Client: My target is a STAS-like domain-containing protein from Pseudomonadota, and my binder is a 79-residue minibinder.

Target sequence: MMTELSVVQFSRYPAGRTENDGPFNGAKYRKEVLVPALERAKKAGDRLRISLDGARTYGSSFLDEAFGGLVRNEGYSAGDLRSLIEVVIADPGYEIYRQLIYKFIDEAEGRTH

Starting design: MRRLDYEEKRRLIDEAIVKVLARSDRFDLSIDYEEGRISLKMDSGDAREIIRLLRKLGIDYEVHRLKGRTLIDFRIEKQ

Modelled complex:
């Protein structure tokens, strides 16, 4: 069994960090979607697969708050997240956001790639 | 002059963006995947490297400068 998410199901326009920036913000995604899914995947002994395809735009601040915030605010280590999360893309045009997600996770723990 | 395809132009642009991100967290990146439009907002000093690459690749772009920040808006044509 595999736990899967698709960011586009949260929003076609994920942007901003908190509710002051809009309703589909990174803190909301982190708290309401990512953490519950990560805990389900951990309990099942699975990785969490997260598809980036389909969103019309991404805000880089959204990704930093959602994924970097897992380390800063939710107590995950970067190493644990790297073992639990698989960011997937089908369209290579999303590759930059995959790289950004891992960058934000690593930088939140004070590591630089 | 070599004409690079969409995939190679995109790869080179992505590499340049990642390099800027490694030294700055004041940026916004937005890619409109239906229209193929890419919008970058970053410190104006960082924007120069991106603009030079766009010129080298023959990509038309628009630039707007505001308060030490630069918005670059461009499209890469597939084909």
């Amino acid at each position: 069994m595999m736990t899967e998410l698709s960011v586009v199901q949260f929003s076609r326009y994920p942007a901003g960090r908190t509710e002051n920036d809009g309703p589909f913000n990174g803190a909301k995604y982190r708290k309401e979607v990512l953490v519950p899914a990560l805990e389900r995947a951990k309990k099942a002994g699975d990785r969490l697969r997260i598809s980036l395809d389909g969103a019309r735009t991404y805000g880089s601040s959204f990704l930093d708050e959602a994924f970097g915030g897992l380390v800063r605010n939710e107590g995950y280590s970067a190493g644990d997240l790297r073992s639990l999360i698989e960011v997937v893309i089908a369209d290579p045009g999303y590759e930059i956001y995959r790289q950004l997600i891992y960058k934000f996770i690593d930088e939140a723990e004070g590591r630089t790639h | 002059m070599r004409r690079l395809d969409y995939e190679e132009k995109r790869r080179l642009i992505d590499e340049a963006i990642v390099k800027v991100l490694a030294r700055s967290d004041r940026f916004d990146l937005s890619i409109d995947y239906e229209e193929g439009r890419i919008s970058l907002k970053m410190d104006s000093g960082d924007a120069r490297e991106i603009i030079r690459l766009l010129r080298k690749l023959g990509i038309d772009y628009e630039v707007h400068r505001l308060k030490g920040r630069t918005l670059i808006d461009f499209r890469i044509e597939k084909q």

How does the binder sit?

Consultant: The structures and binding effects here are all predictions, and none is measured. The binder's first helix lays Asp14, Ile17, Val18 and Leu21 along the target helix bearing Ile96, Leu100 and Lys103. Its first strand brings Leu29 and Ile31 against the target's Tyr97. At the end of that strand, the binder's Asp32, Glu34 and Glu35 cluster around the target's Arg56.

Client: What about isoleucine in place of Asp32, which lies against the target's Arg56 and forms a salt bridge with it?

Consultant: That is predicted to destabilize the complex, so the starting design remains the incumbent, our best so far. No reliable pose emerges, but isoleucine cannot form a salt bridge, and this spot may need a small polar side chain.

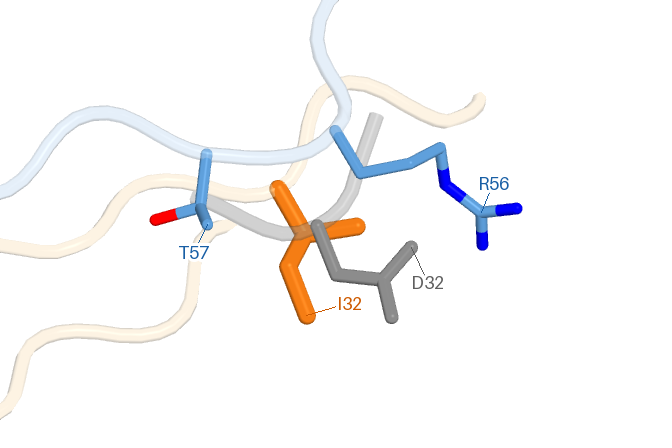
Isoleucine in place of Asp32 near target Arg56 and Thr57, with the old side chain gray, the new one orange and target residues blue. The close-ups each come from a single predicted structure, whose polar contacts are dashed; the discussion ignores those that don't recur across predictions.

Client: Leu29 rests against the target's Ile96 and Tyr97, and its backbone hydrogen-bonds to that tyrosine. Suppose we put isoleucine there?

Consultant: This too is predicted to destabilize the complex, and we keep leucine. The binder's placement becomes uncertain. The two residues are equally large, so shape may matter: isoleucine branches closer to the backbone.

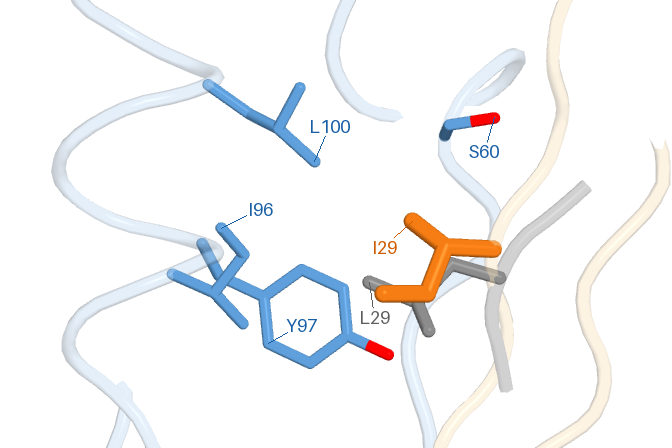
Isoleucine in place of Leu29, with target Ser60, Ile96, Tyr97 and Leu100.

Client: And threonine in place of Ile17, which touches the target's Ile96?

Consultant: The design is predicted to destabilize the complex and is set aside. There is no dependable pose to inspect, but a smaller, more polar side chain probably covers the oily Ile96 less well.

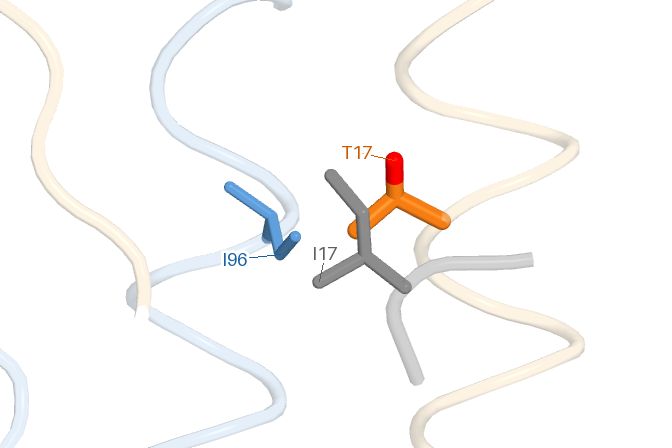
Threonine in place of Ile17, beside target Ile96.

Client: Val18 also meets the target's Ile96. What does proline do in its place?

Consultant: Predicted stability is about unchanged, so valine stays. Proline touches the target's Ile96 and Gln99, and the binder's Phe27 reaches target Lys103, while its Arg10 loses a hydrogen bond to the backbone of target Gly93. Proline usually strains a helix, but here gains and losses may cancel.

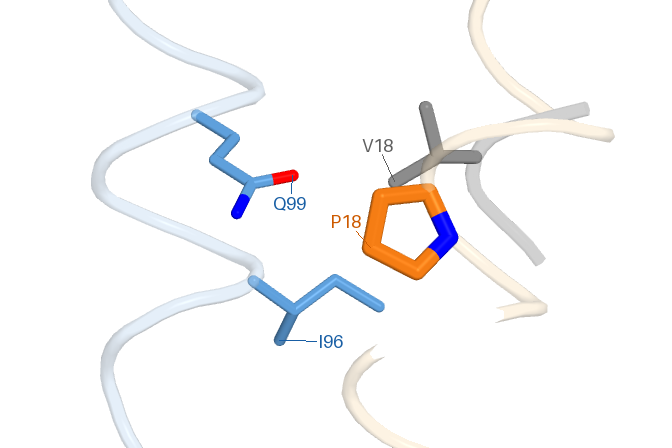
Proline in place of Val18, with target Ile96 and Gln99.

Client: How about arginine in place of Glu35, which makes a salt bridge with the target's Arg56?

Consultant: The substitution is predicted to stabilize the complex, and this design becomes the incumbent. Arg35 has no consistent partner on the target. The binder's Asp32 also stops leaning on Arg56, and its Glu34 loses a salt bridge to target Arg12. These contacts don't explain the gain, though they suggest that the Glu35 bridge is dispensable.

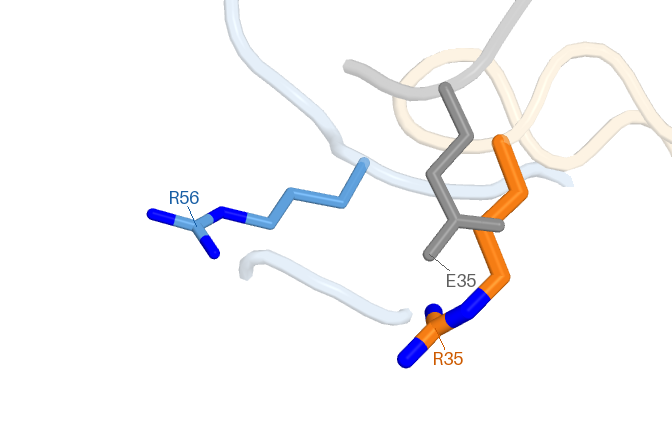
Arginine in place of Glu35, near target Arg56.

Client: On that incumbent, Leu21 touches the target's Leu100, and its backbone hydrogen-bonds to target Lys103. What if it becomes tyrosine?

Consultant: Tyrosine is predicted to destabilize the complex severely, so Leu21 stays. The binder finds no trustworthy position. Perhaps the large, rigid ring suits this space less well than leucine does.

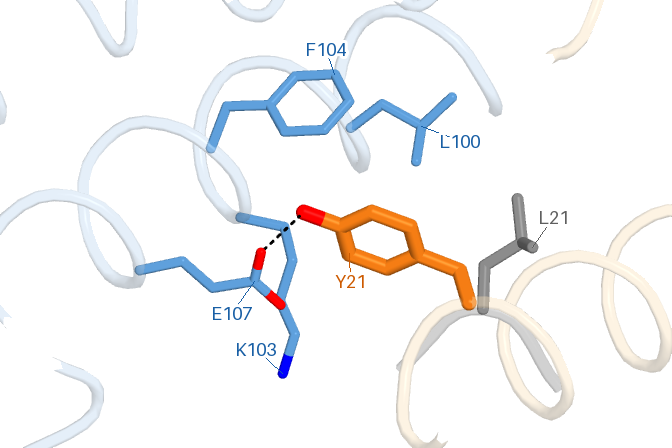
Tyrosine in place of Leu21, with target Leu100, Lys103, Phe104 and Glu107.

Client: What of lysine in place of Glu34, which still has a salt bridge to the target's Arg56?

Consultant: That charge reversal is predicted to destabilize the complex greatly and is dropped. The pose is unresolved. With Arg35 already next door, another positive charge may leave this loop repelling Arg56.

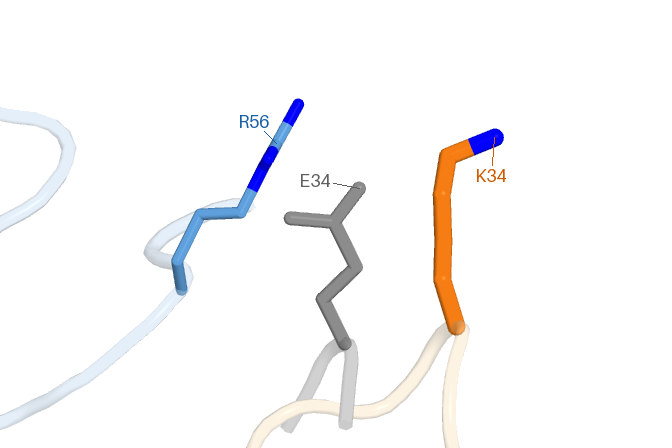
Lysine in place of Glu34, near target Arg56.

Client: Asp32 now lies against the target's Thr57. Would glutamate in its place make a difference?

Consultant: It is predicted to destabilize the complex sharply, with no convincing pose, so aspartate stays. Glutamate keeps the charge but is longer. Since isoleucine also fares worse here, the position seems to need aspartate's short reach as well as its polarity.

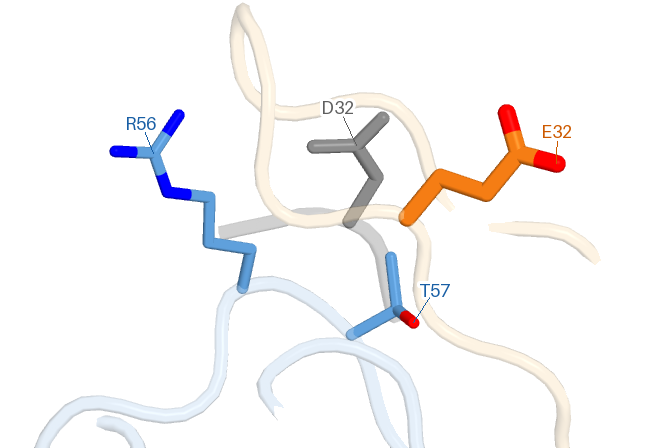
Glutamate in place of Asp32, laid onto the earlier design's pose, with target Arg56 and Thr57.

Client: Back at Val18, against the target's Ile96, what happens with leucine?

Consultant: Leucine is predicted to stabilize the complex, giving a new incumbent that carries both Leu18 and Arg35. It spans the target's Ile96, Gln99 and Leu100, and the binder's Tyr33 now touches target Arg56. The longer side chain probably buries more nonpolar surface, reaching Leu100 where valine and proline do not.

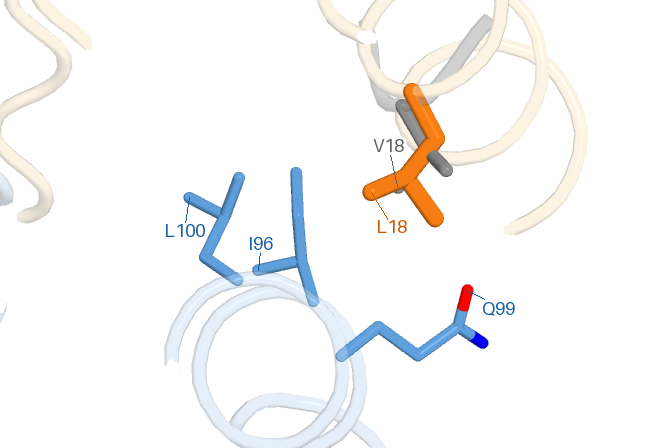
Leucine in place of Val18, with target Ile96, Gln99 and Leu100.

Client: Ile31 rests on the target's Tyr97, and its backbone hydrogen-bonds to that residue and to the backbone of target Tyr58. What about alanine in its place?

Consultant: The design is predicted to destabilize the complex badly, and we keep Ile31. No pose is credible. Alanine could make the same backbone bonds, so the likelier problem is the lost hydrophobic bulk against Tyr97.

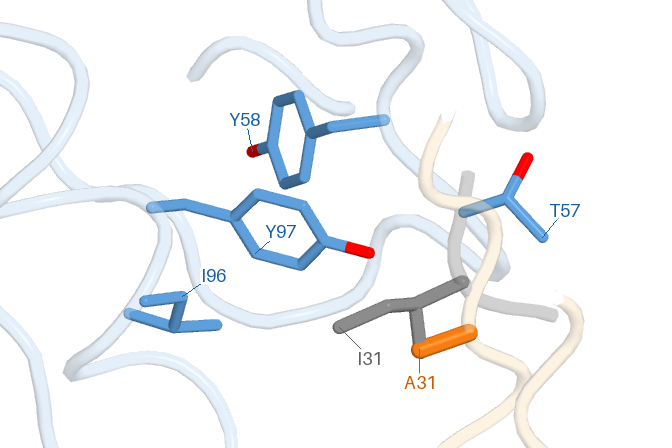
Alanine in place of Ile31, with target Thr57, Tyr58, Ile96 and Tyr97.

Client: And isoleucine in place of Arg10, which hydrogen-bonds to the backbone of the target's Gly93?

Consultant: That is predicted to destabilize the complex by a wide margin, so Arg10 stays. Isoleucine makes no lasting contact with the target, although the binder's Glu34 comes to rest against target Arg56. The loss probably reflects isoleucine's lack of both arginine's reach and its hydrogen-bond donors.

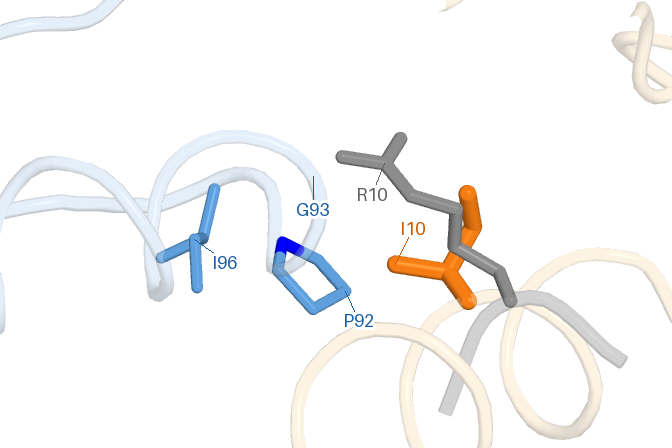
Isoleucine in place of Arg10, with target Pro92, Gly93 and Ile96.

Client: Asp25, in a loop, only grazes the target's Arg111. What does asparagine do there?

Consultant: It is predicted to leave the complex about as stable, and the incumbent stands. Asn25 just brushes the target's Lys103 and Glu107. The charge seems to matter little at this edge of the interface.

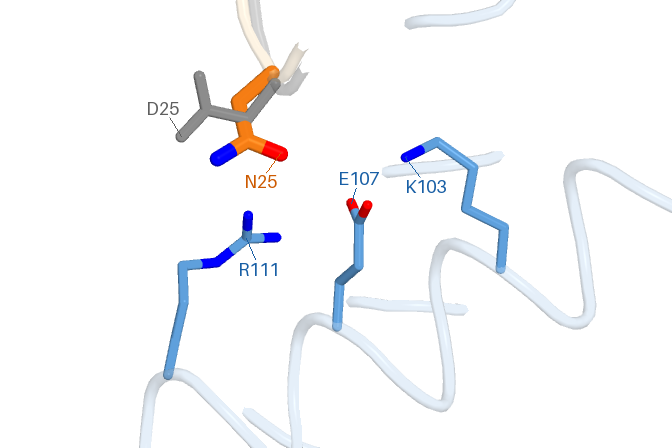
Asparagine in place of Asp25, with target Lys103, Glu107 and Arg111.

Client: Its neighbor Ser24 lightly touches the target's Lys103. How does aspartate fare in its place?

Consultant: It is predicted to destabilize the complex strongly, so serine stays. Asp24 finds no steady partner. The binder also loses the Leu21 backbone bond to target Lys103, the Phe27 contact with target Phe104, and the Tyr33 contact with target Arg56. Such scattered losses suggest that the loop change shifts the whole binder.

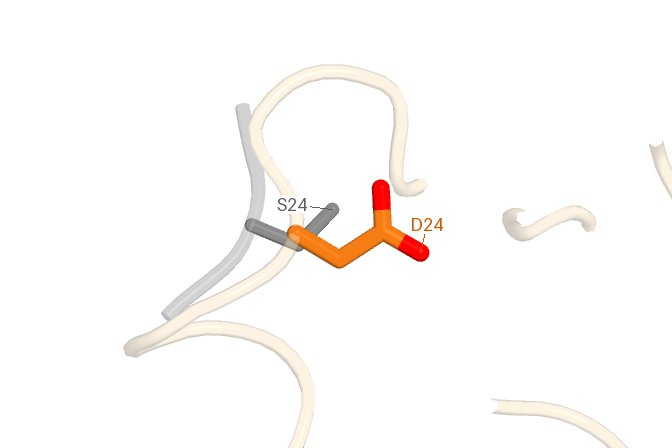
Aspartate in place of Ser24, with the old binder laid onto the new pose and no target residue close enough to be drawn.

Client: Leu18 covers the target's Ile96, Gln99 and Leu100. Suppose aspartate takes its place?

Consultant: The substitution is predicted to destabilize the complex drastically, and Leu18 stays. The binder's position can't be pinned down. Valine, proline and leucine are all nonpolar, whereas aspartate would have to bury a charge against a largely oily patch, which is probably costly.

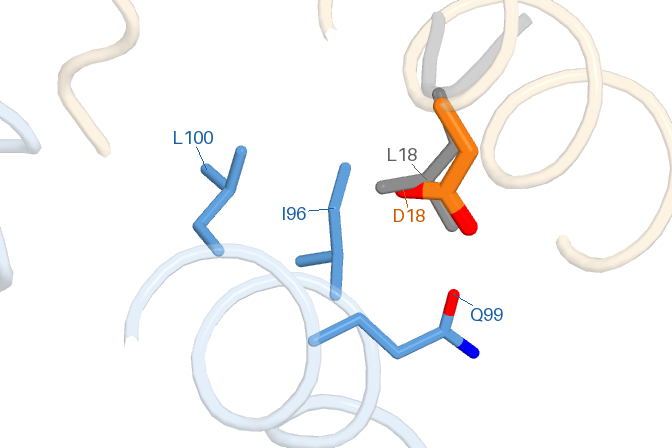
Aspartate in place of Leu18, laid onto the earlier design's pose, with target Ile96, Gln99 and Leu100.

Client: What about leucine in place of Ile17, against the target's Ile96?

Consultant: Predicted stability hardly moves, so we keep isoleucine. Leu17 still touches Ile96, though the binder's Leu18 slips off target Leu100. Taken with threonine, this suggests that hydrophobic bulk matters more here than exact branching.

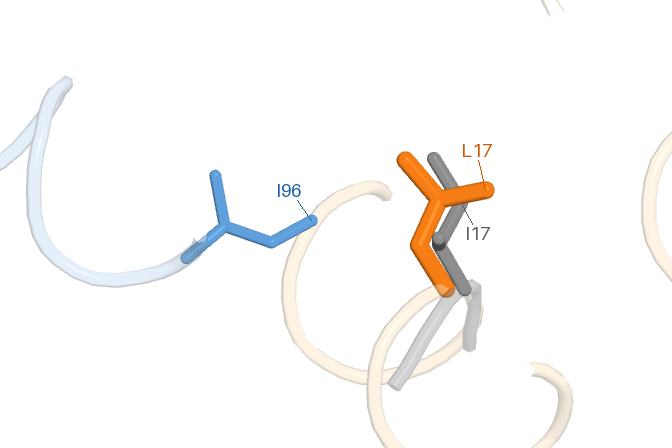
Leucine in place of Ile17, beside target Ile96.

Client: Ser30 makes only glancing contact with the target's Tyr58, Gly59 and Tyr97. And asparagine in its place?

Consultant: Asparagine is predicted to stabilize the complex, and it joins Leu18 and Arg35 in the new incumbent. It skims the same target residues just as lightly, so the contacts don't account for the improvement.

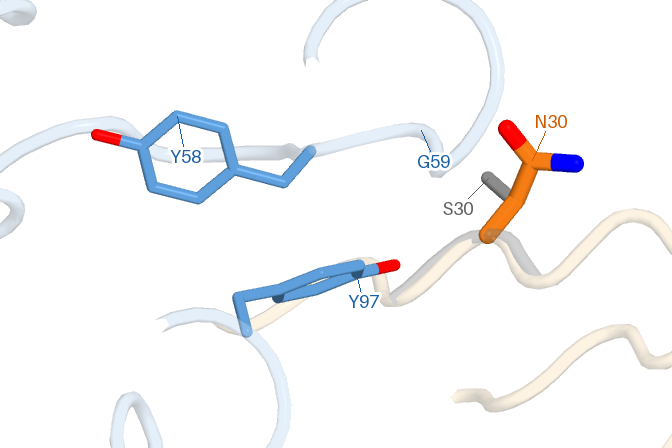
Asparagine in place of Ser30, with target Tyr58, Gly59 and Tyr97.

Client: Leu21 still touches the target's Leu100, with its backbone bonded to target Lys103. What does tyrosine do in this incumbent?

Consultant: It is predicted to destabilize the complex, though less steeply than before, and leucine stays. The ring reaches the target's Leu100, Lys103, Phe104 and Glu107, and the binder's Leu18 also meets Lys103. But the binder's Ile17 leaves target Ile96, its Phe27 leaves Lys103, and its Asp25 loses a salt bridge to target Arg111. The ring seems to gain contacts by displacing its neighbors.

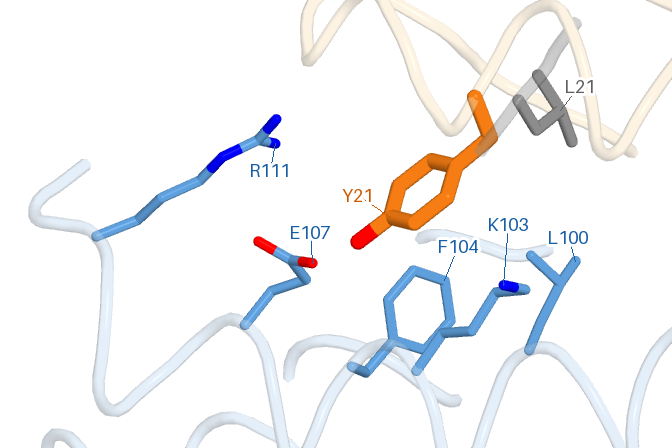
Tyrosine in place of Leu21, with target Leu100, Lys103, Phe104, Glu107 and Arg111.

Client: Tyr33 nestles among the target's Arg56, Gly93, Tyr94 and Tyr97. It hydrogen-bonds to the Gly93 backbone and pairs backbone to backbone with Arg56. What about valine in its place?

Consultant: Valine is predicted to destabilize the complex heavily, so Tyr33 stays. It touches only Gly93 and Tyr94, without the hydrogen bonds. The binder's Ile31 loses its backbone pairing with target Tyr58, its Phe27 trades target Lys103 for Ser60, and its Arg35 comes close to the like-charged Arg56. Tyrosine's ring and hydroxyl probably anchor this end of the strand.

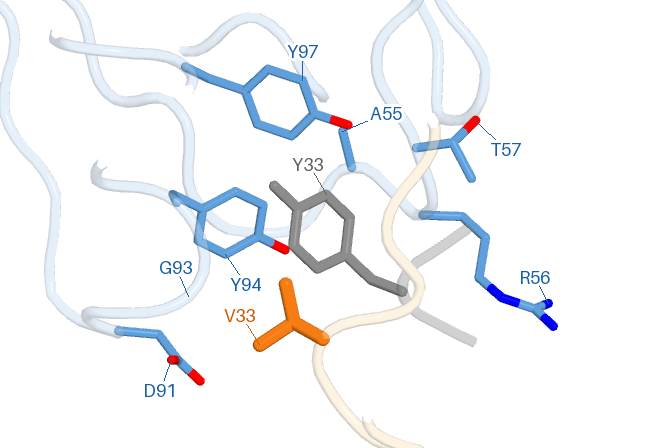
Valine in place of Tyr33, with target Ala55, Arg56, Thr57, Asp91, Gly93, Tyr94 and Tyr97.

Client: Which design comes out best overall?

Consultant: The one with leucine in place of Val18, asparagine in place of Ser30 and arginine in place of Glu35. It is predicted to stabilize the complex greatly relative to the start, and its interface is modelled with confidence.

Final design: MRRLDYEEKRRLIDEAILKVLARSDRFDLNIDYERGRISLKMDSGDAREIIRLLRKLGIDYEVHRLKGRTLIDFRIEKQ

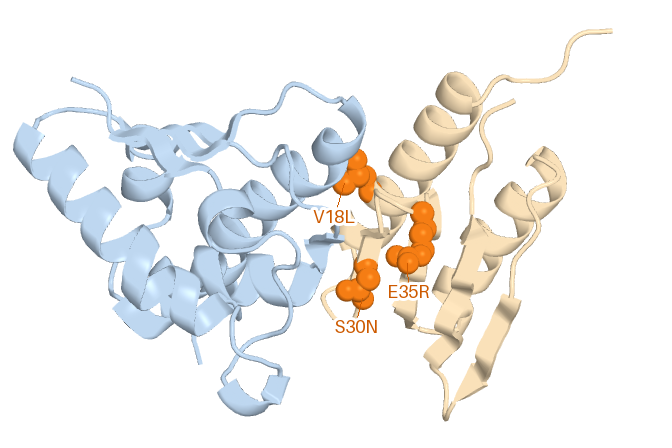
The whole final complex, with the target pale blue, the binder pale orange and the side chains that differ from the start as orange spheres.

Client: So what does this target want from a binder?

Consultant: The predictions favor hydrophobic cover for the target's Ile96, Tyr97 and Leu100. On the binder, that means isoleucine or leucine at 17, leucine at 18, 21 and 29, and isoleucine at 31, with Phe27 alongside. They also favor a strand whose backbone pairs with the target's Ser60, Tyr58 and Arg56, through binder residues 29, 31 and 33, with Arg10 and Tyr33 hydrogen-bonding to the backbone of target Gly93.

Around that core, they favor keeping the binder's Ser24, Asp32 and Glu34. Asn30 and Arg35 are preferred for reasons the contacts leave open, and position 25 accepts aspartate or asparagine.

They disfavor small or polar residues at 17, an acid at 18 or 24, tyrosine at 21, and isoleucine at 10 or 29. They also weigh against shrinking 31 or 33, lengthening the acid at 32 or making it oily, and putting a positive charge at 34 beside Arg35.